The binder covers a patch of helices and loops on an NTP-PPase-like protein, where leucine, proline and methionine side chains lie exposed among polar and charged neighbours. It is a 74-residue minibinder that initially makes contact mainly through its third and fourth helices and the loop between them.

Target sequence: MSFGKAIKAARKAKGMSQLELAMELDVSPMSVCNWEREVSRPNLKLSQVIKDVLGVDVLGDSLFKTLKPLVEQWFVDRGLDKRDGSGQLEKLQEEVDELKQAYIEVNRAEEIDAVGDILVVLIGYCLQRGLDIEECLSVAYNVIKNRTGKVVNGVFVKDV

Starting binder: QIDIEELIEEVEDEEIKEAMREIYEKVKNNPKLEKYLKYYVEEALKEDDEDDDNYYSREEFLELLSDFKEAVDR

All structures and binding effects here are computed, not measured. Mutations are always in the binder, and each trial modifies the best design so far.

## Trial 1: N54G/A71Y

Loop residue N54 grazes target N34, R37 and V39, while A71 in helix 4 rests on target L19 and E20. Does N54G/A71Y make a stronger binder, a weaker one, or neither?

Stronger, by prediction, and both mutations stay. Y71 also reaches target M23, and G54 only brushes N34. Binder K35 gains a salt bridge to target D26, though some contacts elsewhere disappear. The tyrosine plausibly covers more nonpolar surface, but the glycine may contribute too.

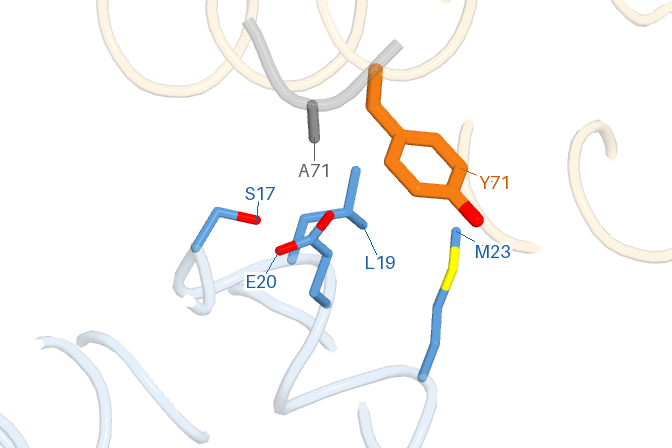
A71Y beside target L19, E20 and M23, with the old side chain gray, the new one orange and target residues blue. Only one of the repeated predictions is pictured each time, with dashes for its possible hydrogen bonds; the text goes by what most predictions agree on, which may be fewer bonds.

## Trial 2: L33F/E43V

In helix 3, L33 skims target M23 and E43 lies against target M30. Would L33F/E43V strengthen the grip?

No, the predicted grip is far weaker, with no reliable bound arrangement. Phenylalanine may be too bulky, or valine's branching may suit the helix poorly.

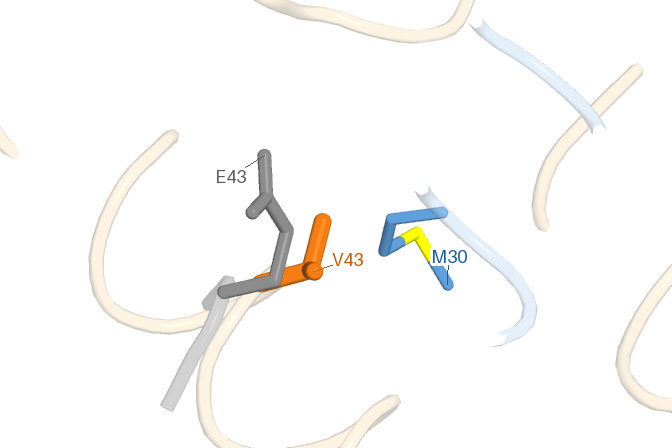
E43V next to target M30.

## Trial 3: K35Q/Y55F

K35 in helix 3 pairs with target D26, and the backbone of loop residue Y55 hydrogen-bonds to target R37. How would you rate K35Q/Y55F?

Harmful, the prediction says. F55 keeps the backbone bond, but Q35 has no lasting contact. Losing the charge pair is a plausible cause, although the missing tyrosine hydroxyl could also matter.

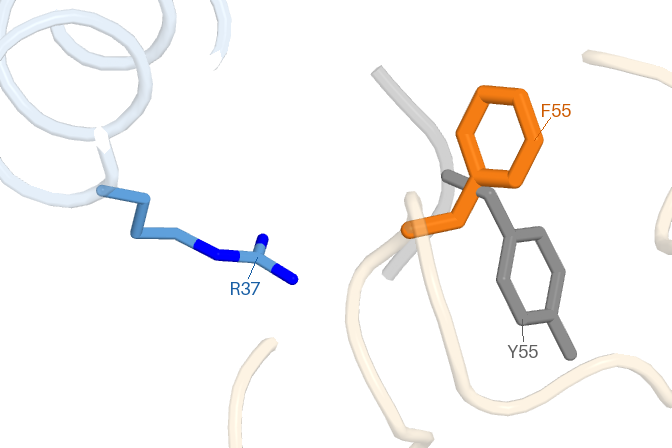
Y55F next to target R37.

## Trial 4: Y39H/E43Q

Y39 in helix 3 covers target V27, S28 and P29, and E43 touches M30. Is the binder worse after Y39H/E43Q?

Yes, it is expected to bind worse. Q43 still meets M30, but H39 misses V27, and binder Y36 loses its hydrogen bonds to the backbone of target A22 and V27. The smaller ring may support this stretch less well.

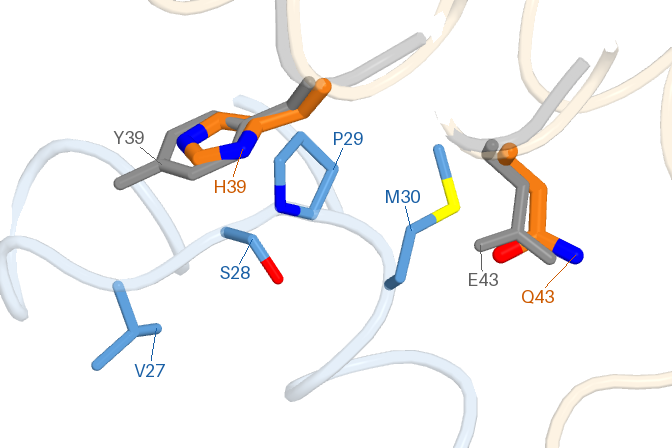
Y39H/E43Q with target V27, S28, P29 and M30.

## Trial 5: E43H/D53N

E43 sits on target M30, and loop residue D53 on target V39. Does the binder bind better with E43H/D53N?

No, modelled binding is worse. H43 keeps M30 and binder L33 regains target M23, but N53 lets go, and binder Y56 stops leaning on target R37. A looser loop could be responsible.

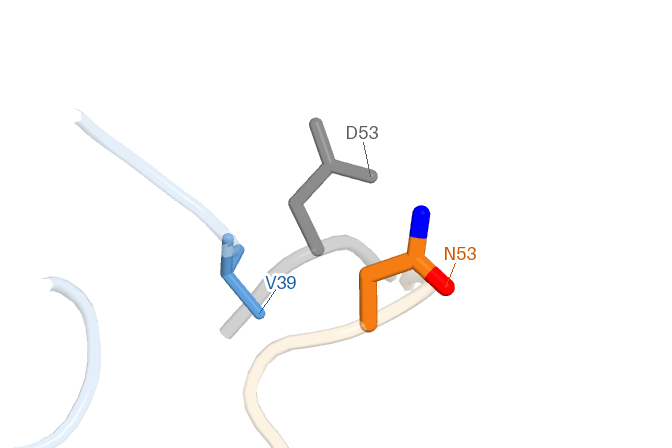
D53N near target V39.

## Trial 6: Y40K/E43D/Y55E

Y40 in helix 3 lies across target P29 and M30, E43 touches M30, and Y55's backbone binds target R37. Is Y40K/E43D/Y55E stronger, weaker or unchanged?

Far weaker in the prediction, which finds no dependable placement. Lysine probably replaces a ring poorly on this nonpolar surface, and aspartate is unfavorable in helices, but their effects cannot be separated from Y55E.

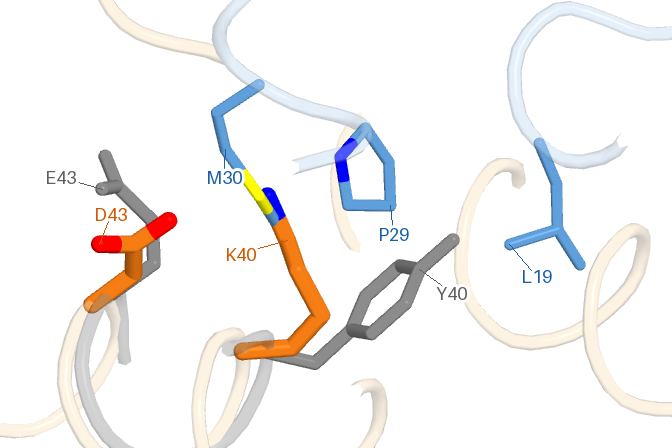
Y40K/E43D overlaid on the earlier pose, with target L19, P29 and M30.

## Trial 7: Y40M/Y55T/Y71R

These tyrosines meet the target at P29 and M30 (Y40), R37 (Y55), and L19, E20 and M23 (Y71). Would Y40M/Y55T/Y71R tighten the hold?

No, the computed hold is much weaker and the pose uncertain. Methionine keeps position 40 nonpolar, but removing these rings together probably sacrifices too much packing.

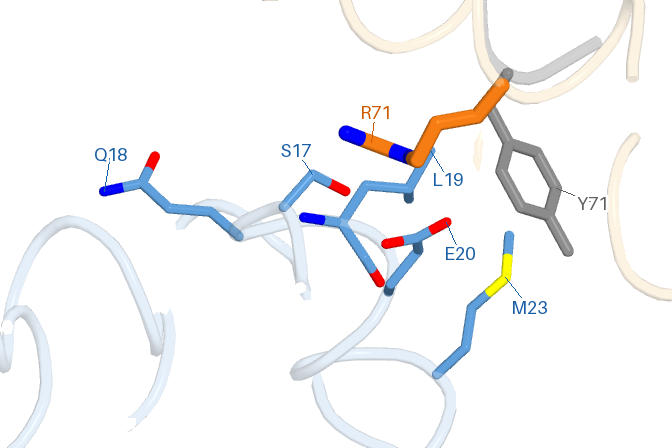
Y71R overlaid on the earlier pose, near target L19, E20 and M23.

## Trial 8: K32R/L64M

K32 in helix 3 only grazes target M23, as L64 in helix 4 does target Q18. How does K32R/L64M rate?

Beneficial, by prediction, and both carry forward. R32 lies against M23 and hydrogen-bonds to its backbone, and binder L33 settles onto M23 too. M64 remains marginal. Arginine's reach and hydrogen-bond donors offer the likelier explanation, though it is not tested alone.

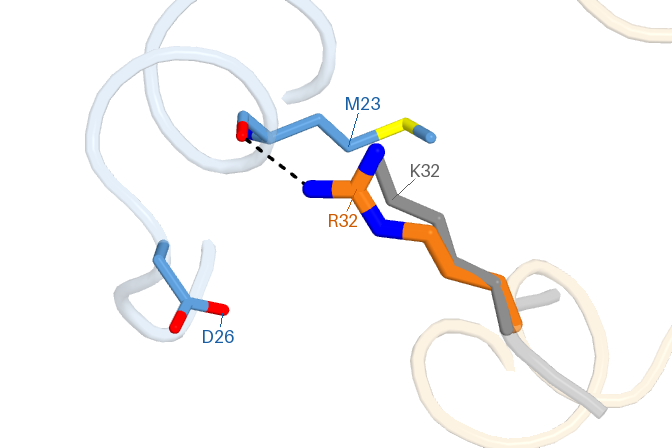
K32R beside target M23 and D26.

## Trial 9: L33I/D52G/Y71R

L33 touches target M23, loop residue D52 has no regular partner, and Y71 spans target L19, E20 and M23. Does L33I/D52G/Y71R leave a worse binder?

Yes, predicted binding is far worse. R71 forms a salt bridge with E20 but abandons L19 and M23. I33 and R32 also lose M23, G52 stays detached, and binder Y36 trades a hydrogen bond to target A22 for one to D26. The new polar contacts apparently cannot repay uncovering the nonpolar patch.

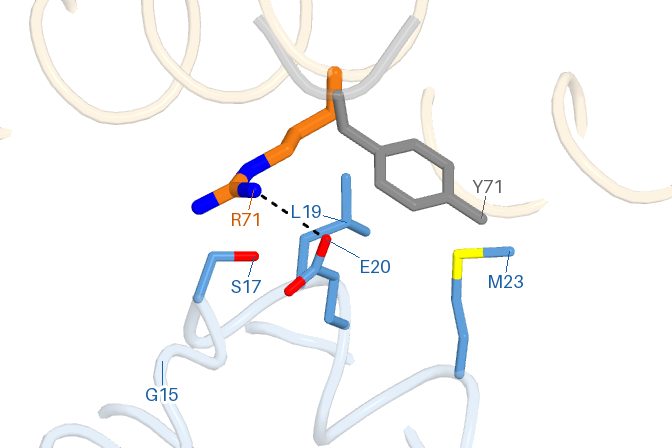
Y71R with target L19, E20 and M23.

## Trial 10: Y36D/Y56M

Y36 in helix 3 nestles among target L19, A22, M23 and P29, hydrogen-bonding to the backbone of A22 and V27. Loop residue Y56 touches target M30, C33 and R37, with hydrogen bonds to N34 and M30's backbone. Is binding better with Y36D/Y56M?

No, it is predicted to be far worse, without a credible pose. Aspartate would put charge in a greasy hollow, and methionine cannot replace Y56's hydroxyl.

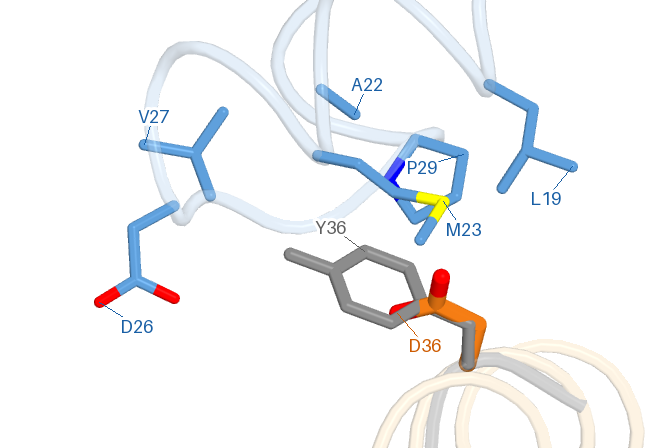
Y36D overlaid on the earlier pose, among target L19, A22, M23, V27 and P29.

## Trial 11: E43A/F61W/M64H

E43 touches target M30, while in helix 4 F61 skims M30 and M64 skims Q18. Where does E43A/F61W/M64H belong: stronger, weaker or unchanged?

Stronger, as modelled, and all three are kept. A43 retains M30, H64 rests on Q18, and W61 makes no consistent target contact. Binder Y55 now packs against target M30, C33 and N34. Small, helix-friendly alanine may make room for it, but credit belongs to the set.

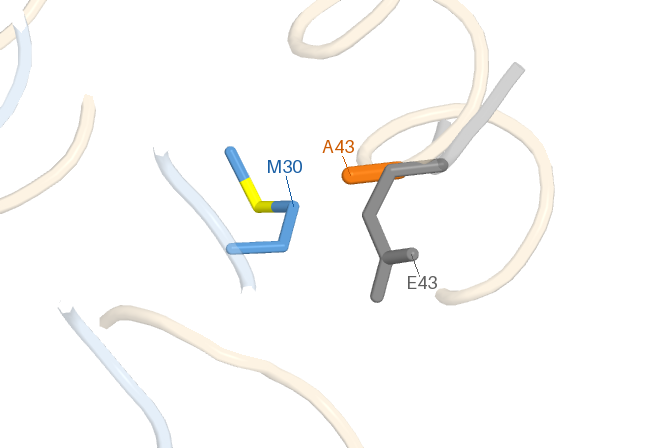
E43A next to target M30.

## Trial 12: Y36N/A43I

Y36 fills its hollow and bonds to target V27's backbone, while A43 meets target M30. Would Y36N/A43I improve the grip?

No, the expected grip is much weaker, with no trustworthy pose. Asparagine is probably too short and polar for the hollow, and isoleucine may crowd M30.

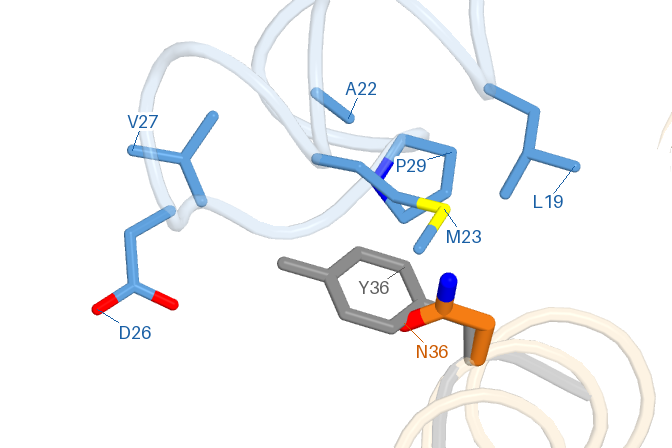
Y36N overlaid on the earlier pose, among target L19, A22, M23, V27 and P29.

## Trial 13: Y36L/Y40F

Y36 and Y40 share target P29, with Y36 also reaching L19, A22, M23 and V27, and Y40 reaching M30. What rating would you give Y36L/Y40F?

Very harmful, by prediction, with no convincing placement. Both replacements are nonpolar and lack the hydroxyl, suggesting that greasiness alone is insufficient here.

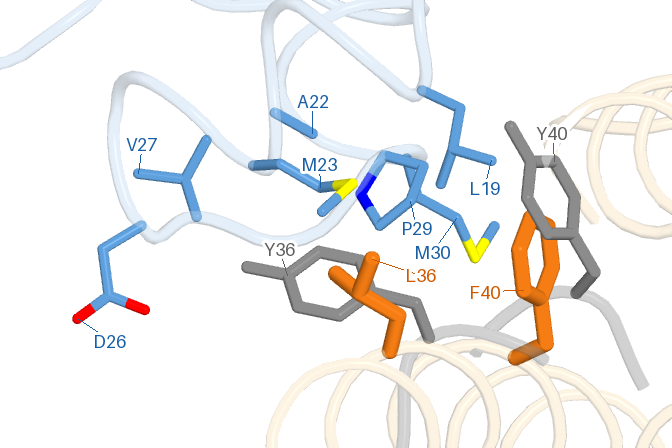
Y36L/Y40F with target L19, A22, M23, V27, P29 and M30.

## Trial 14: Y36M/Y39V

Y36 occupies the hollow by target L19 and M23, and Y39 covers target S28 and P29. Is the binder worse with Y36M/Y39V?

Yes, computed binding is far worse. M36 keeps L19, M23 and P29 but loses A22 and the bond to V27, while V39 reaches only P29. The fit is probably less complete.

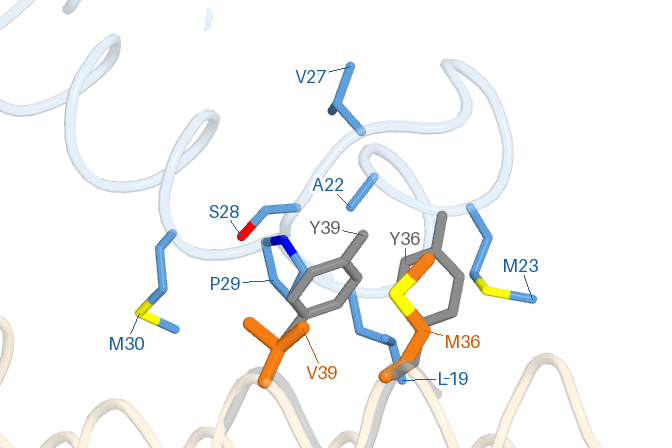
Y36M/Y39V with target L19, A22, M23, V27, S28 and P29.

## Trial 15: R32F/Y40F

R32 touches target M23 and bonds to its backbone, and Y40 covers target P29 and M30. Does R32F/Y40F bind better?

No, far worse in the prediction. Both phenylalanines keep the packing, but R32's hydrogen bond is gone. Binder L33 loses M23 and Y71 loses L19, although K35 regains target D26. These shifts only partly explain so large a drop, and Y40's hydroxyl may matter in an unseen way.

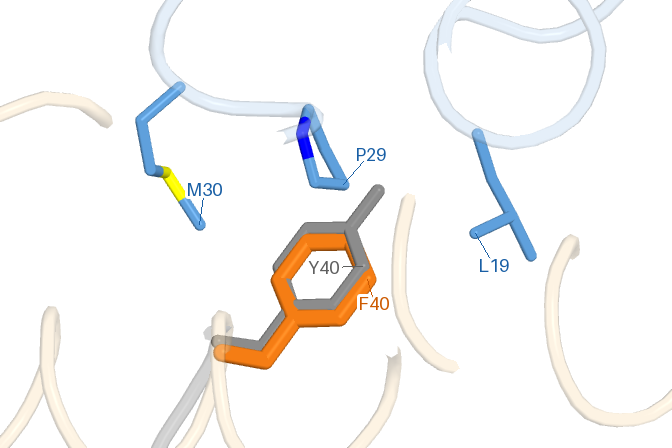
Y40F with target L19, P29 and M30.

## Trial 16: Y40V/R74H

Y40 rests on target P29 and M30, and terminal R74 forms a salt bridge with target E20. Is Y40V/R74H stronger, weaker or the same?

Much weaker, as predicted, and no pose is assured. Valine probably covers too little, while histidine, usually uncharged, is a poor partner for glutamate.

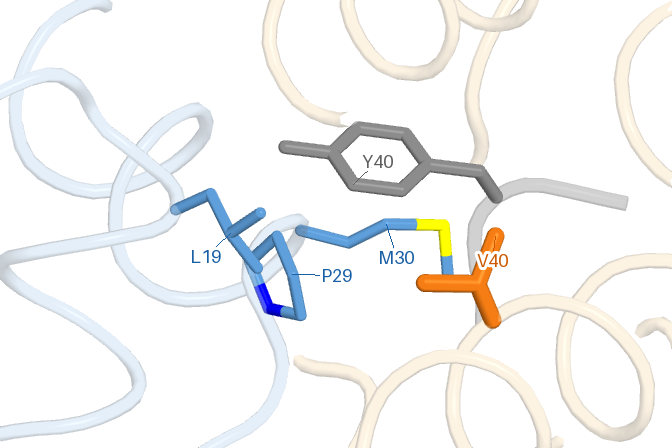
Y40V overlooking target L19, P29 and M30.

## Trial 17: Y39M/Y71L

Y39 covers target S28 and P29, and Y71 spans target L19, E20 and M23. Would Y39M/Y71L strengthen the grip?

No, the modelled grip weakens. M39 keeps both partners, but L71 holds only L19. Binder Y40 gains L19 while Y55 loses target C33. Leucine seems too small to span the patch, though Y39M may share the cost.

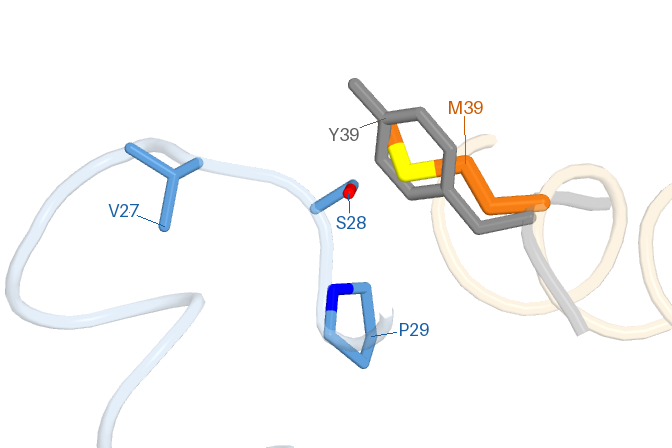
Y39M with target V27, S28 and P29.

## What this target wants

The best design comes from trial 11 and carries K32R/E43A/N54G/F61W/L64H/A71Y. It is predicted to bind far better than the start, with a confidently modelled interface.

Final binder: QIDIEELIEEVEDEEIKEAMREIYEKVKNNPRLEKYLKYYVEAALKEDDEDDDGYYSREEWLEHLSDFKEYVDR

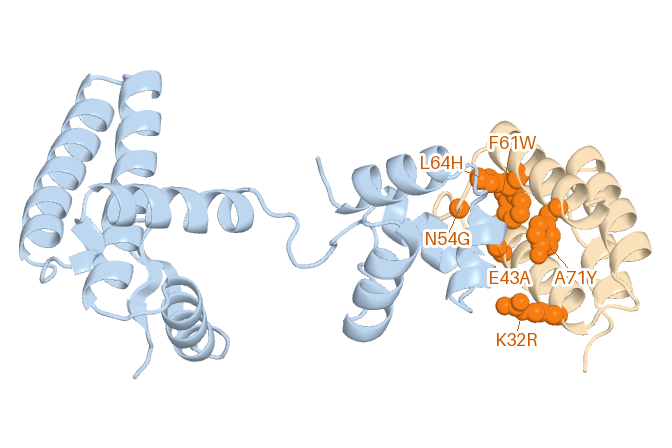
The final complex, with the target pale blue, the binder pale orange and changed side chains as orange spheres.

The predictions favor broad tyrosine rings over the target's nonpolar patches. Binder Y36 fills the hollow among L19, A22, M23 and P29 and bonds to V27's backbone. Y39 and Y40 cover S28, P29 and M30, and Y71 spans L19, E20 and M23, with F68 also on L19. In the binder's loop, Y55 and Y56 cover M30 and C33, while the backbones of G54 and Y55 bond to R37.

Around these, the predictions favor arginine at 32 and leucine at 33 against target M23, small alanine at 43 by M30, histidine at 64 by Q18, and a positive charge at 74 opposite E20.

They disfavor replacing Y36 or Y40, even conservatively, shrinking Y39, putting branched side chains at 43, and trading Y71's coverage for a salt bridge. Because every trial combines mutations, each preference at a single position remains an inference.